User: The target is a Regulator of ribonuclease activity B domain-containing protein from Shewanellaceae.

Target sequence: MTMQITREALETFFEDTREFTREHDAKFDIDQECRWSFYFADRDERRLTDLGSHLESEGYEPIGFLEADADDDDPDVMFLRVDMVETHTVDSLAKRNAEFYELASEYGILQYEGMDVGEVDGLF

Starting nanobody, numbered sequentially: EVQLVESGGGLVQPGGSLRLSCAASGFTFSDYYMSWVRQAPGKGLEWIGRISRKGSTTYNPSLKSLVTISRDNSKNTLYLQMNSLRAEDTATYYCARGKPGARFFSLYNLDYWGQGTTVTVSS

Predicted structure:
Amino acid sequence: MTMQITREALETFFEDTREFTREHDAKFDIDQECRWSFYFADRDERRLTDLGSHLESEGYEPIGFLEADADDDDPDVMFLRVDMVETHTVDSLAKRNAEFYELASEYGILQYEGMDVGEVDGLF
Amino acid sequence: EVQLVESGGGLVQPGGSLRLSCAASGFTFSDYYMSWVRQAPGKGLEWIGRISRKGSTTYNPSLKSLVTISRDNSKNTLYLQMNSLRAEDTATYYCARGKPGARFFSLYNLDYWGQGTTVTVSS
């Protein structure tokens, strides 16, 4: 059973990020062009690799795989991260998330985990 | 209320070492992943690494050889050991708490941040 990111959660994410970037003088504005990162979780590296190849053909930058911590509840899970430099609103990101939940289901992926945002030139 | 208070910053010579501390209160410290993040003057935020509830660590690959994160759950304290410091390590260093359920590093998954402690590496 997988929790999905709600529109209300996205509204909070945007407001929290605006406040955070102002408070810490962060060098990006979530309402402008940013580096958006999207994460997919599965135990089967081949399914994640196939998904990553598909997303690369759609213009996403596959950054690579991250492993779960050894003391995680599910230590065998890996995370594919793909990035896109683009602009989002709550509405456009909600649509992207809906598409990625469906895409994960199509590829038999355990879970679309969600997204993060950062500087255009920042990978970490 | 949740509070994170960093300490241990200051002036250090190049090649030196420094240990930062983060005192946590207002929540059950042992239930949370914790992270260190830094911001050099005029630069963006840079994630340093995180530590799980039981002490498993994950680091920014570019910093992995220079830093060690540890925690003492009995003292509600998070630590950052830095070695072989360089001028480019001059920054404000923040500790931050992971959101419940977060399993990968990102700034989005940090819900409470400390005020920061400043490290200056200068001869």
């Amino acid at each position: 059973m997988t929790m999905q990111i709600t529109r209300e959660a996205l509204e909070t994410f945007f407001e929290d990020t605006r406040e955070f970037t102002r408070e810490h003088d962060a060098k990006f504005d979530i309402d402008q062009e940013c580096r958006w990162s999207f994460y997919f979780a599965d135990r089967d590296e081949r399914r994640l690799t196939d998904l990553g190849s598909h997303l690369e053909s759609e213009g996403y930058e596959p950054i690579g795989f991250l492993e779960a911590d050894a003391d995680d509840d599910d230590p065998d899970v890996m995370f594919l991260r793909v990035d896109m430099v683009e602009t989002h609103t709550v509405d456009s990101l909600a649509k992207r998330n809906a598409e990625f939940y469906e895409l994960a289901s199509e590829y038999g992926i355990l879970q679309y985990e969600g997204m993060d945002v950062g500087e255009v030139d920042g990978l970490f | 209320e949740v509070q994170l208070v960093e300490s241990g910053g200051g002036l250090v010579q190049p090649g030196g070492s420094l240990r930062l501390s983060c005192a946590a209160s207002g929540f059950t410290f042992s239930d949370y992943y914790m992270s260190w993040v830094r911001q050099a003057p005029g630069k963006g935020l840079e994630w340093i690494g995180r530590i799980s509830r039981k002490g498993s660590t994950t680091y920014n690959p570019s910093l992995k050889s220079l830093v060690t994160i540890s925690r003492d759950n009995s003292k509600n304290t998070l630590y950052l050991q830095m070695n072989s410091l360089r001028a480019e390590d001059t920054a404000t260093y923040y500790c931050a708490r992971g959101k419940p359920g977060a399993r990968f590093f990102s700034l989005y998954n940090l819900d409470y941040w400390g005020q920061g402690t400043t490290v200056t590496v200068s001869s």

Expert: Every structure and binding outcome here is a computed prediction, not a measurement.

User: What does Lys54→Tyr/Ser56→Gln do in the binder's CDR2?

Expert: The pair is predicted to bind worse. Lys54 rests against target Asp71 and hydrogen-bonds to it through the backbone, while Ser56 only grazes that loop. The variant has no reliable modeled placement, so contacts cannot explain the loss. The starting design remains the reference.

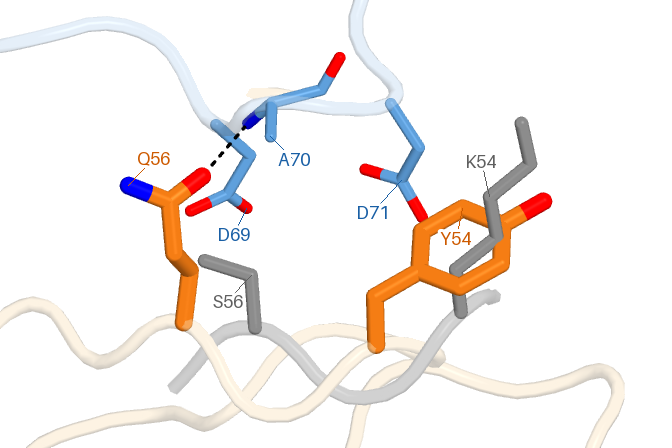
Lys54→Tyr/Ser56→Gln beside target Asp69, Ala70 and Asp71, with old side chains gray, new ones orange and target residues blue. The close-ups each come from a single predicted structure, whose polar contacts are dashed; the text follows the consensus of the predictions, so the two can differ.

User: What about Arg50→Lys/Arg103→Phe, in CDR2 and CDR3?

Expert: This is a predicted loss and is set aside. Arg50 forms a salt bridge with target Asp69, and Arg103 pairs with target Asp72 and Glu113 while touching Phe79. Phenylalanine cannot pair with acids and lysine has a shorter reach, which may matter, but the variant's pose is too uncertain to tell.

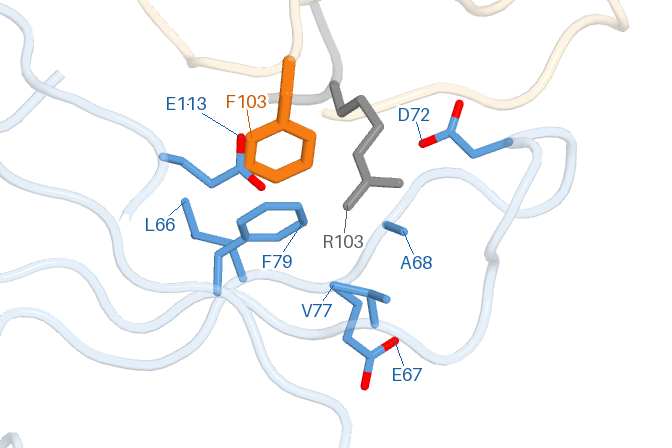
Arg103→Phe among target residues including Asp72, Phe79 and Glu113.

User: How does Ser106→Asn in CDR3 fare?

Expert: Predicted binding is about the same, so serine stays. Asparagine still lies against target Asp116 but lacks serine's hydrogen bond to it, and binder Tyr108 stops packing there. That hydrogen bond seems to contribute little.

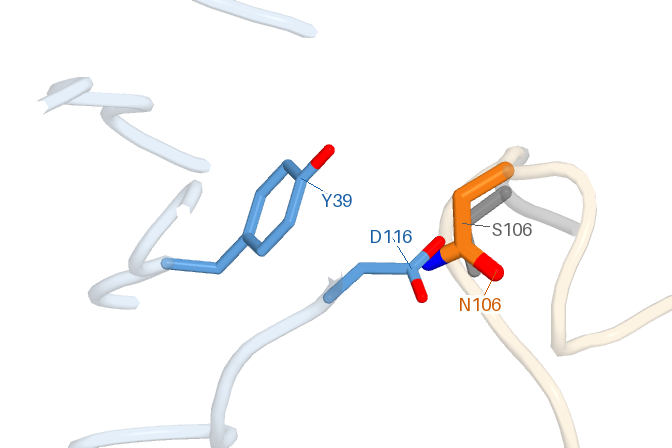
Ser106→Asn near target Tyr39 and Asp116.

User: And Tyr33→Arg/Asn109→Phe, in CDR1 and CDR3?

Expert: This step is predicted to boost binding and becomes the reference. Tyr33 only skims the target's acidic loop, whereas Arg33 forms salt bridges with its Asp69 and Asp72. Asn109 has no stable partner, whereas Phe109 settles against target Tyr39 and Asp116. Binder Thr58 loses its hydrogen bond to target Asp69. Charge pairing and aromatic packing could each outweigh that, but their shares cannot be separated.

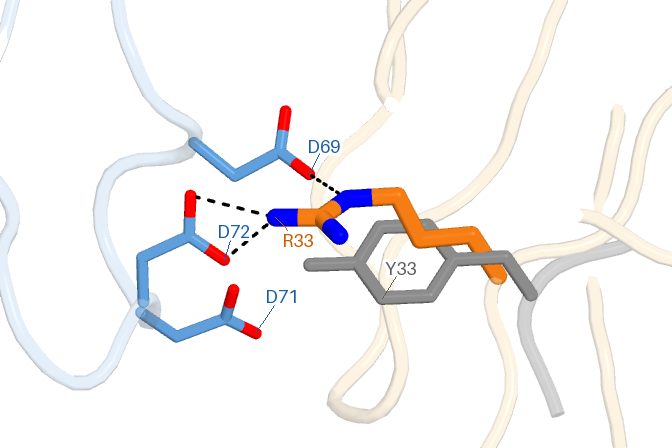
Tyr33→Arg beside target Asp69, Asp71 and Asp72.

User: What comes of Arg33→Lys/Ser56→Trp/Tyr108→Phe, one change in each CDR?

Expert: The combination is computed to be favorable, and all three carry forward. Lys33 keeps arginine's salt bridges. Trp56 lays its broad ring against target Ala70 and Asp71, which serine hardly reaches. Phe108 retains tyrosine's hydrophobic contacts with target Ile5, Phe13 and Met115 and the backbone hydrogen bond to Asp116, though not the packing on Asp116. Binder Tyr94 also gains a hydrogen bond to target His24. The added tryptophan surface is a plausible contributor, but this step does not isolate it.

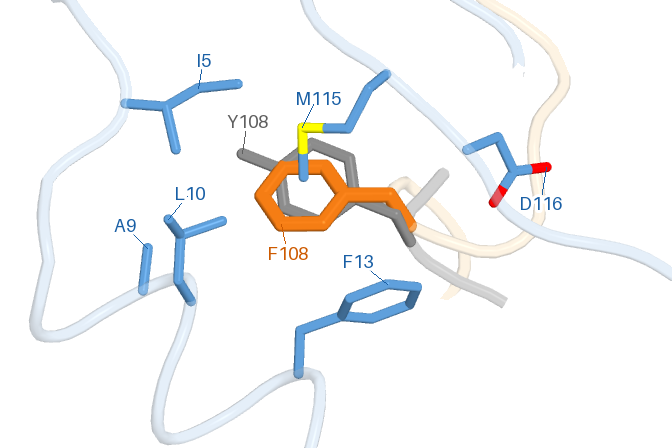
Tyr108→Phe among target residues including Ile5, Phe13, Met115 and Asp116.

User: How does Trp56→Ser/Phe109→Ser compare?

Expert: It is predicted to diminish binding, so both rings stay. Ser56 merely brushes target Ala70, giving up tryptophan's packing on Ala70 and Asp71. Phe109 touches target Glu113 and Met115 only lightly in this reference's model, and Ser109 makes no lasting contact. Lost contact surface is the likely cost.

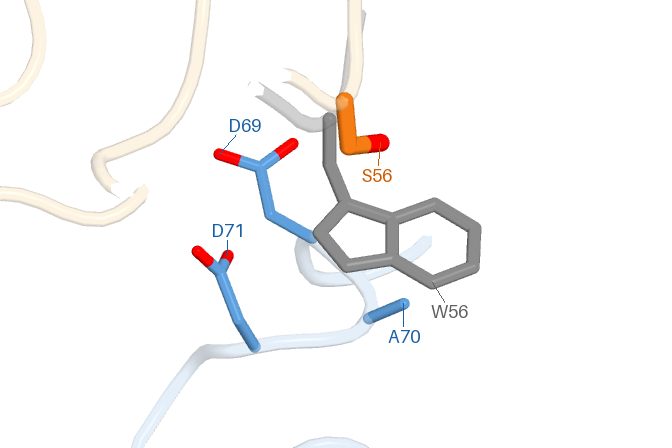
Trp56→Ser beside target Asp69, Ala70 and Asp71.

User: What does Ser106→Gly do?

Expert: It gives a predicted gain, and Gly106 joins the reference. Both residues make only glancing contact with target Asp116, so direct contacts do not explain it. Neighboring binder Leu107, however, now meets target Phe20. Glycine allows backbone angles that other residues resist, which may let CDR3 settle more closely.

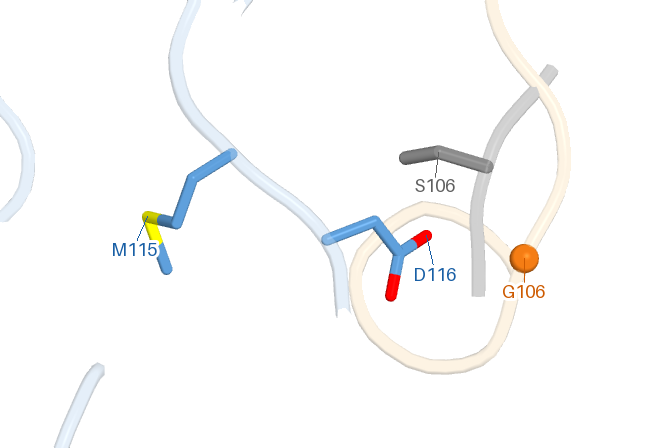
Ser106→Gly near target Met115 and Asp116.

User: And Phe108→Tyr on its own?

Expert: It is computed to be neutral, and Phe108 stays. Either ring contacts target Ile5, Phe13, Met115 and Asp116, with the same backbone hydrogen bond to Asp116. Binder Phe109 adds a backbone hydrogen bond to that aspartate without evident benefit. The patch appears indifferent to the hydroxyl.

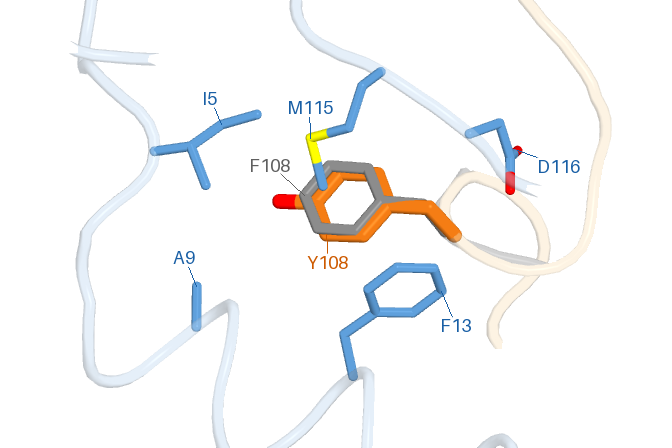
Phe108→Tyr among target Ile5, Ala9, Phe13, Met115 and Asp116.

User: What about Arg53→Lys/Leu107→Asp, in CDR2 and CDR3?

Expert: This variant is predicted to bind far worse and is dropped. Position 53 stays positive and at the fringe of the target's acidic loop. Asp107 keeps the backbone hydrogen bond to target Asp116 but trades leucine's contact with Phe20 for one with Phe13. Binder Phe108 and Phe109 stop packing against target Asp116, although binder Tyr94 reaches Phe20. A carboxylate among aromatic rings and near another acid is the likelier culprit, though the changes come together.

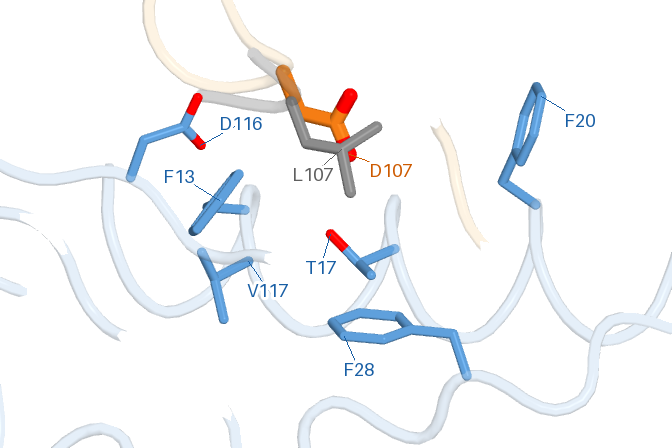
Leu107→Asp among target residues including Phe13, Phe20 and Asp116.

User: How does Trp56→Ser/Phe108→Arg/Phe109→Asp turn out?

Expert: It is computed to be unfavorable, leaving the reference in place. Arg108 forms a salt bridge with target Asp116, hydrogen-bonds to Thr17 and lies along Phe13 and Phe20, but gives up Ile5, Met115 and the backbone hydrogen bond. Ser56 scarcely meets the acidic loop, Asp109 finds no steady partner, and binder Phe104 leaves target Phe79. The new polar contacts apparently cannot replace what the rings provide.

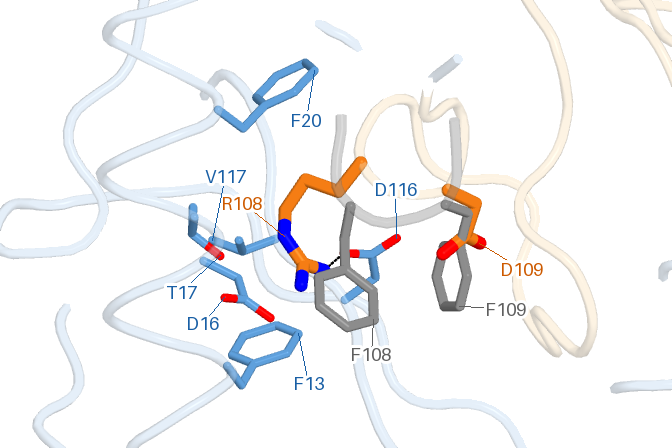
Phe108→Arg/Phe109→Asp near target Phe13, Thr17, Phe20 and Asp116, with the old binder overlaid on the new pose.

User: What happens with Ser52→Lys/Arg103→Ile/Phe108→Val?

Expert: The result is a large predicted loss, and none is kept. In the reference, CDR2's Ser52 sits against target Asp69 and hydrogen-bonds to Asp71, Arg103 leans on target Phe79, and Phe108 covers the hydrophobic patch. Lysine might crowd the loop and valine might underfill the patch, but the variant cannot be placed reliably enough to check.

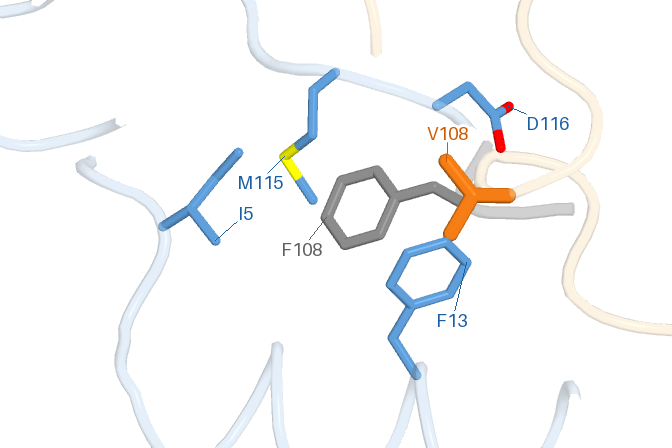
Phe108→Val near target Ile5, Phe13, Met115 and Asp116, with the variant overlaid on the earlier design's pose.

User: And Arg103→Tyr/Phe108→Val/Phe109→Trp, all in CDR3?

Expert: This set is predicted to diminish binding sharply, so the reference holds. Tyr103 keeps target Phe79 and adds Asp72. Val108 touches target Phe13, Thr17 and Phe20 but loses Ile5, Met115 and Asp116, including the backbone hydrogen bond. Trp109 hydrogen-bonds to target Asp116 and exchanges Tyr39 and Met115 for Phe13. Framework contacts shift too, with binder Gly44 losing target Glu119, which suggests a less favorable seating overall.

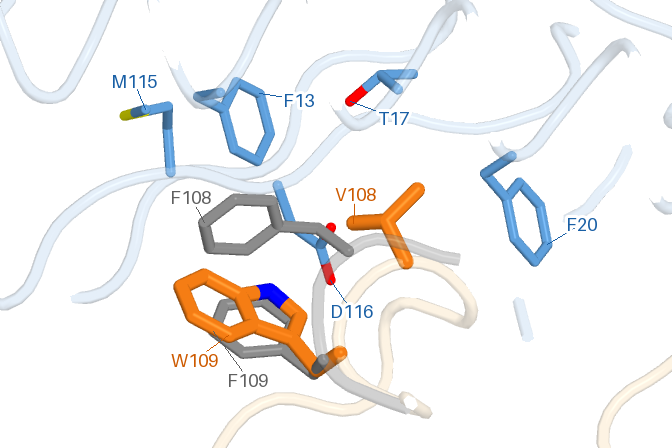
Phe108→Val/Phe109→Trp near target Phe13, Thr17, Phe20, Met115 and Asp116, with the old binder overlaid on the new pose.

User: What does Gly106→Arg do?

Expert: Predicted binding is essentially unchanged, and glycine stays. Where glycine hardly meets the target, arginine contacts its Asp116 and Gly118 and makes hydrogen bonds with Ser37, Asp116 and the backbone of Gly122 and Leu123. It also approaches target Arg81, so repulsion and the cost of immobilizing a long side chain may cancel those additions.

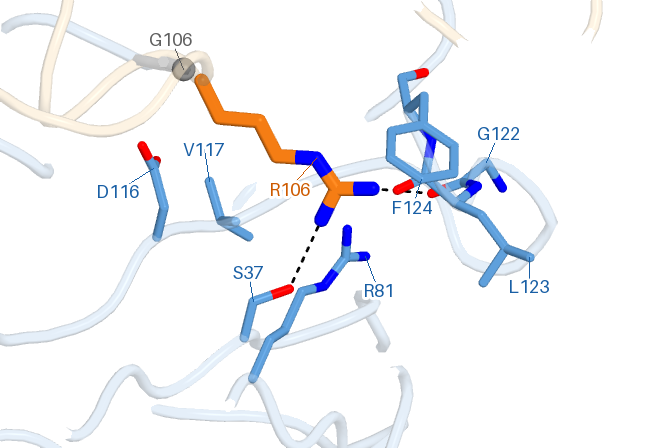
Gly106→Arg among target residues including Ser37, Arg81, Asp116, Gly122 and Leu123.

User: How about Trp56→Ser/Phe108→Tyr/Phe109→Asn?

Expert: It is predicted to bind about as well, and the reference is unchanged. Ser56 gives up tryptophan's packing, while Tyr108 preserves phenylalanine's contacts. Asn109 replaces packing on target Tyr39, Met115 and Asp116 with backbone and side-chain hydrogen bonds to Asp116. Binder Arg103 regains its salt bridge to target Glu113, and several framework contacts shift. The polar gains may offset the missing rings.

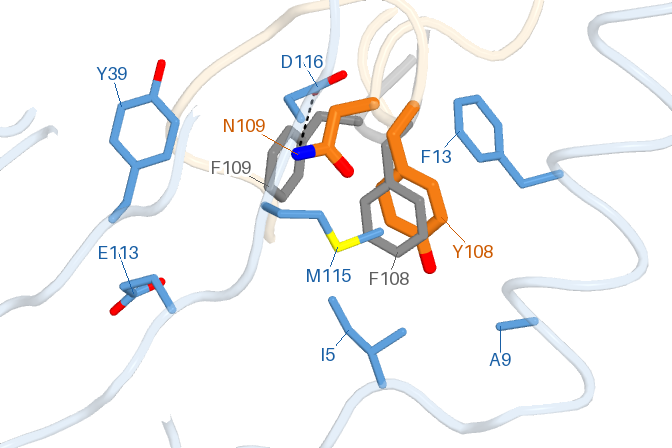
Phe108→Tyr/Phe109→Asn among target residues including Phe13, Tyr39, Met115 and Asp116.

User: What comes of Trp56→Thr/Gly106→Arg/Phe108→Arg?

Expert: This step is a predicted loss and is not adopted. Thr56 only brushes target Ala70 and Asp71. Arg106 hydrogen-bonds to target Ser37 but again sits near Arg81. Arg108 keeps target Phe13 and forms a salt bridge with Asp116, yet loses Ile5, Met115 and the backbone hydrogen bond. Since Arg106 alone is neutral, the lost rings are the likelier cause.

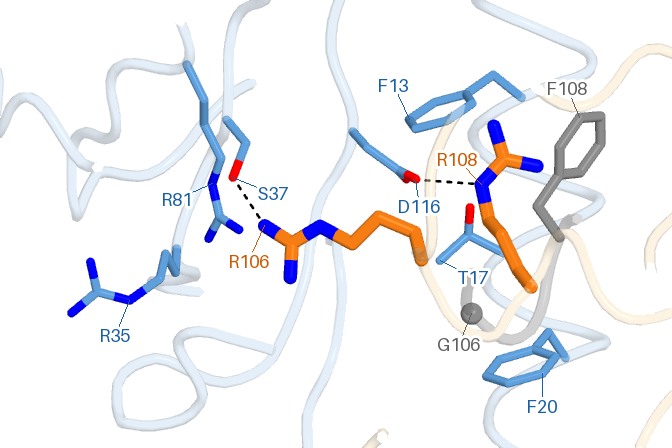
Gly106→Arg/Phe108→Arg near target Phe13, Ser37, Arg81 and Asp116, with the old binder overlaid on the new pose.

User: Which design comes out best overall?

Expert: The one carrying Tyr33→Lys/Ser56→Trp/Ser106→Gly/Tyr108→Phe/Asn109→Phe. It is predicted to bind far better than the start, with a confidently modeled interface.

Final sequence: EVQLVESGGGLVQPGGSLRLSCAASGFTFSDYKMSWVRQAPGKGLEWIGRISRKGWTTYNPSLKSLVTISRDNSKNTLYLQMNSLRAEDTATYYCARGKPGARFFGLFFLDYWGQGTTVTVSS

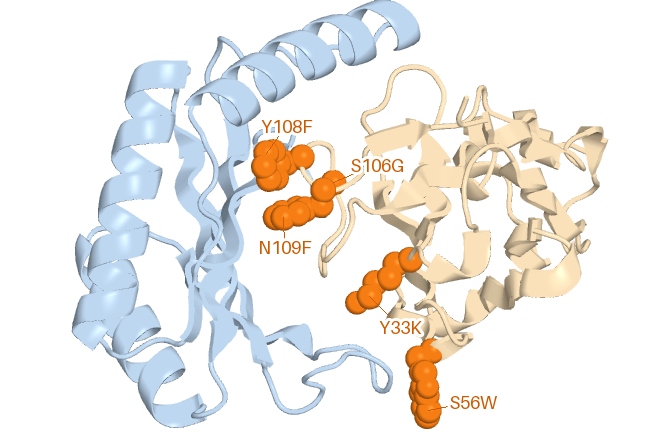
The whole final complex, with the target pale blue, the binder pale orange and side chains that differ from the start as orange spheres.

User: What does this target want from a binder?

Expert: The predictions favor positive side chains facing the target's acidic loop from Asp69 to Asp72, with lysine or arginine at binder position 33 alongside Arg50, and Trp56 lying against that loop.

In CDR3 they favor phenylalanine or tyrosine at 108 against target Ile5, Phe13 and Met115, and leucine at 107 against target Phe20, with both backbones hydrogen-bonded to target Asp116. Glycine suits 106, where arginine does no better. Phenylalanine suits 109, though asparagine is tolerated in one combination. Binder Phe104, Phe105 and the framework add packing, notably on target Phe79, Phe124 and Phe20, but are never varied.

The combinations to avoid, by these predictions, put aspartate at 107 or 109, put valine or arginine at 108, or replace Arg103 with an uncharged residue. Each of those appears only alongside other changes, so individual blame remains an inference.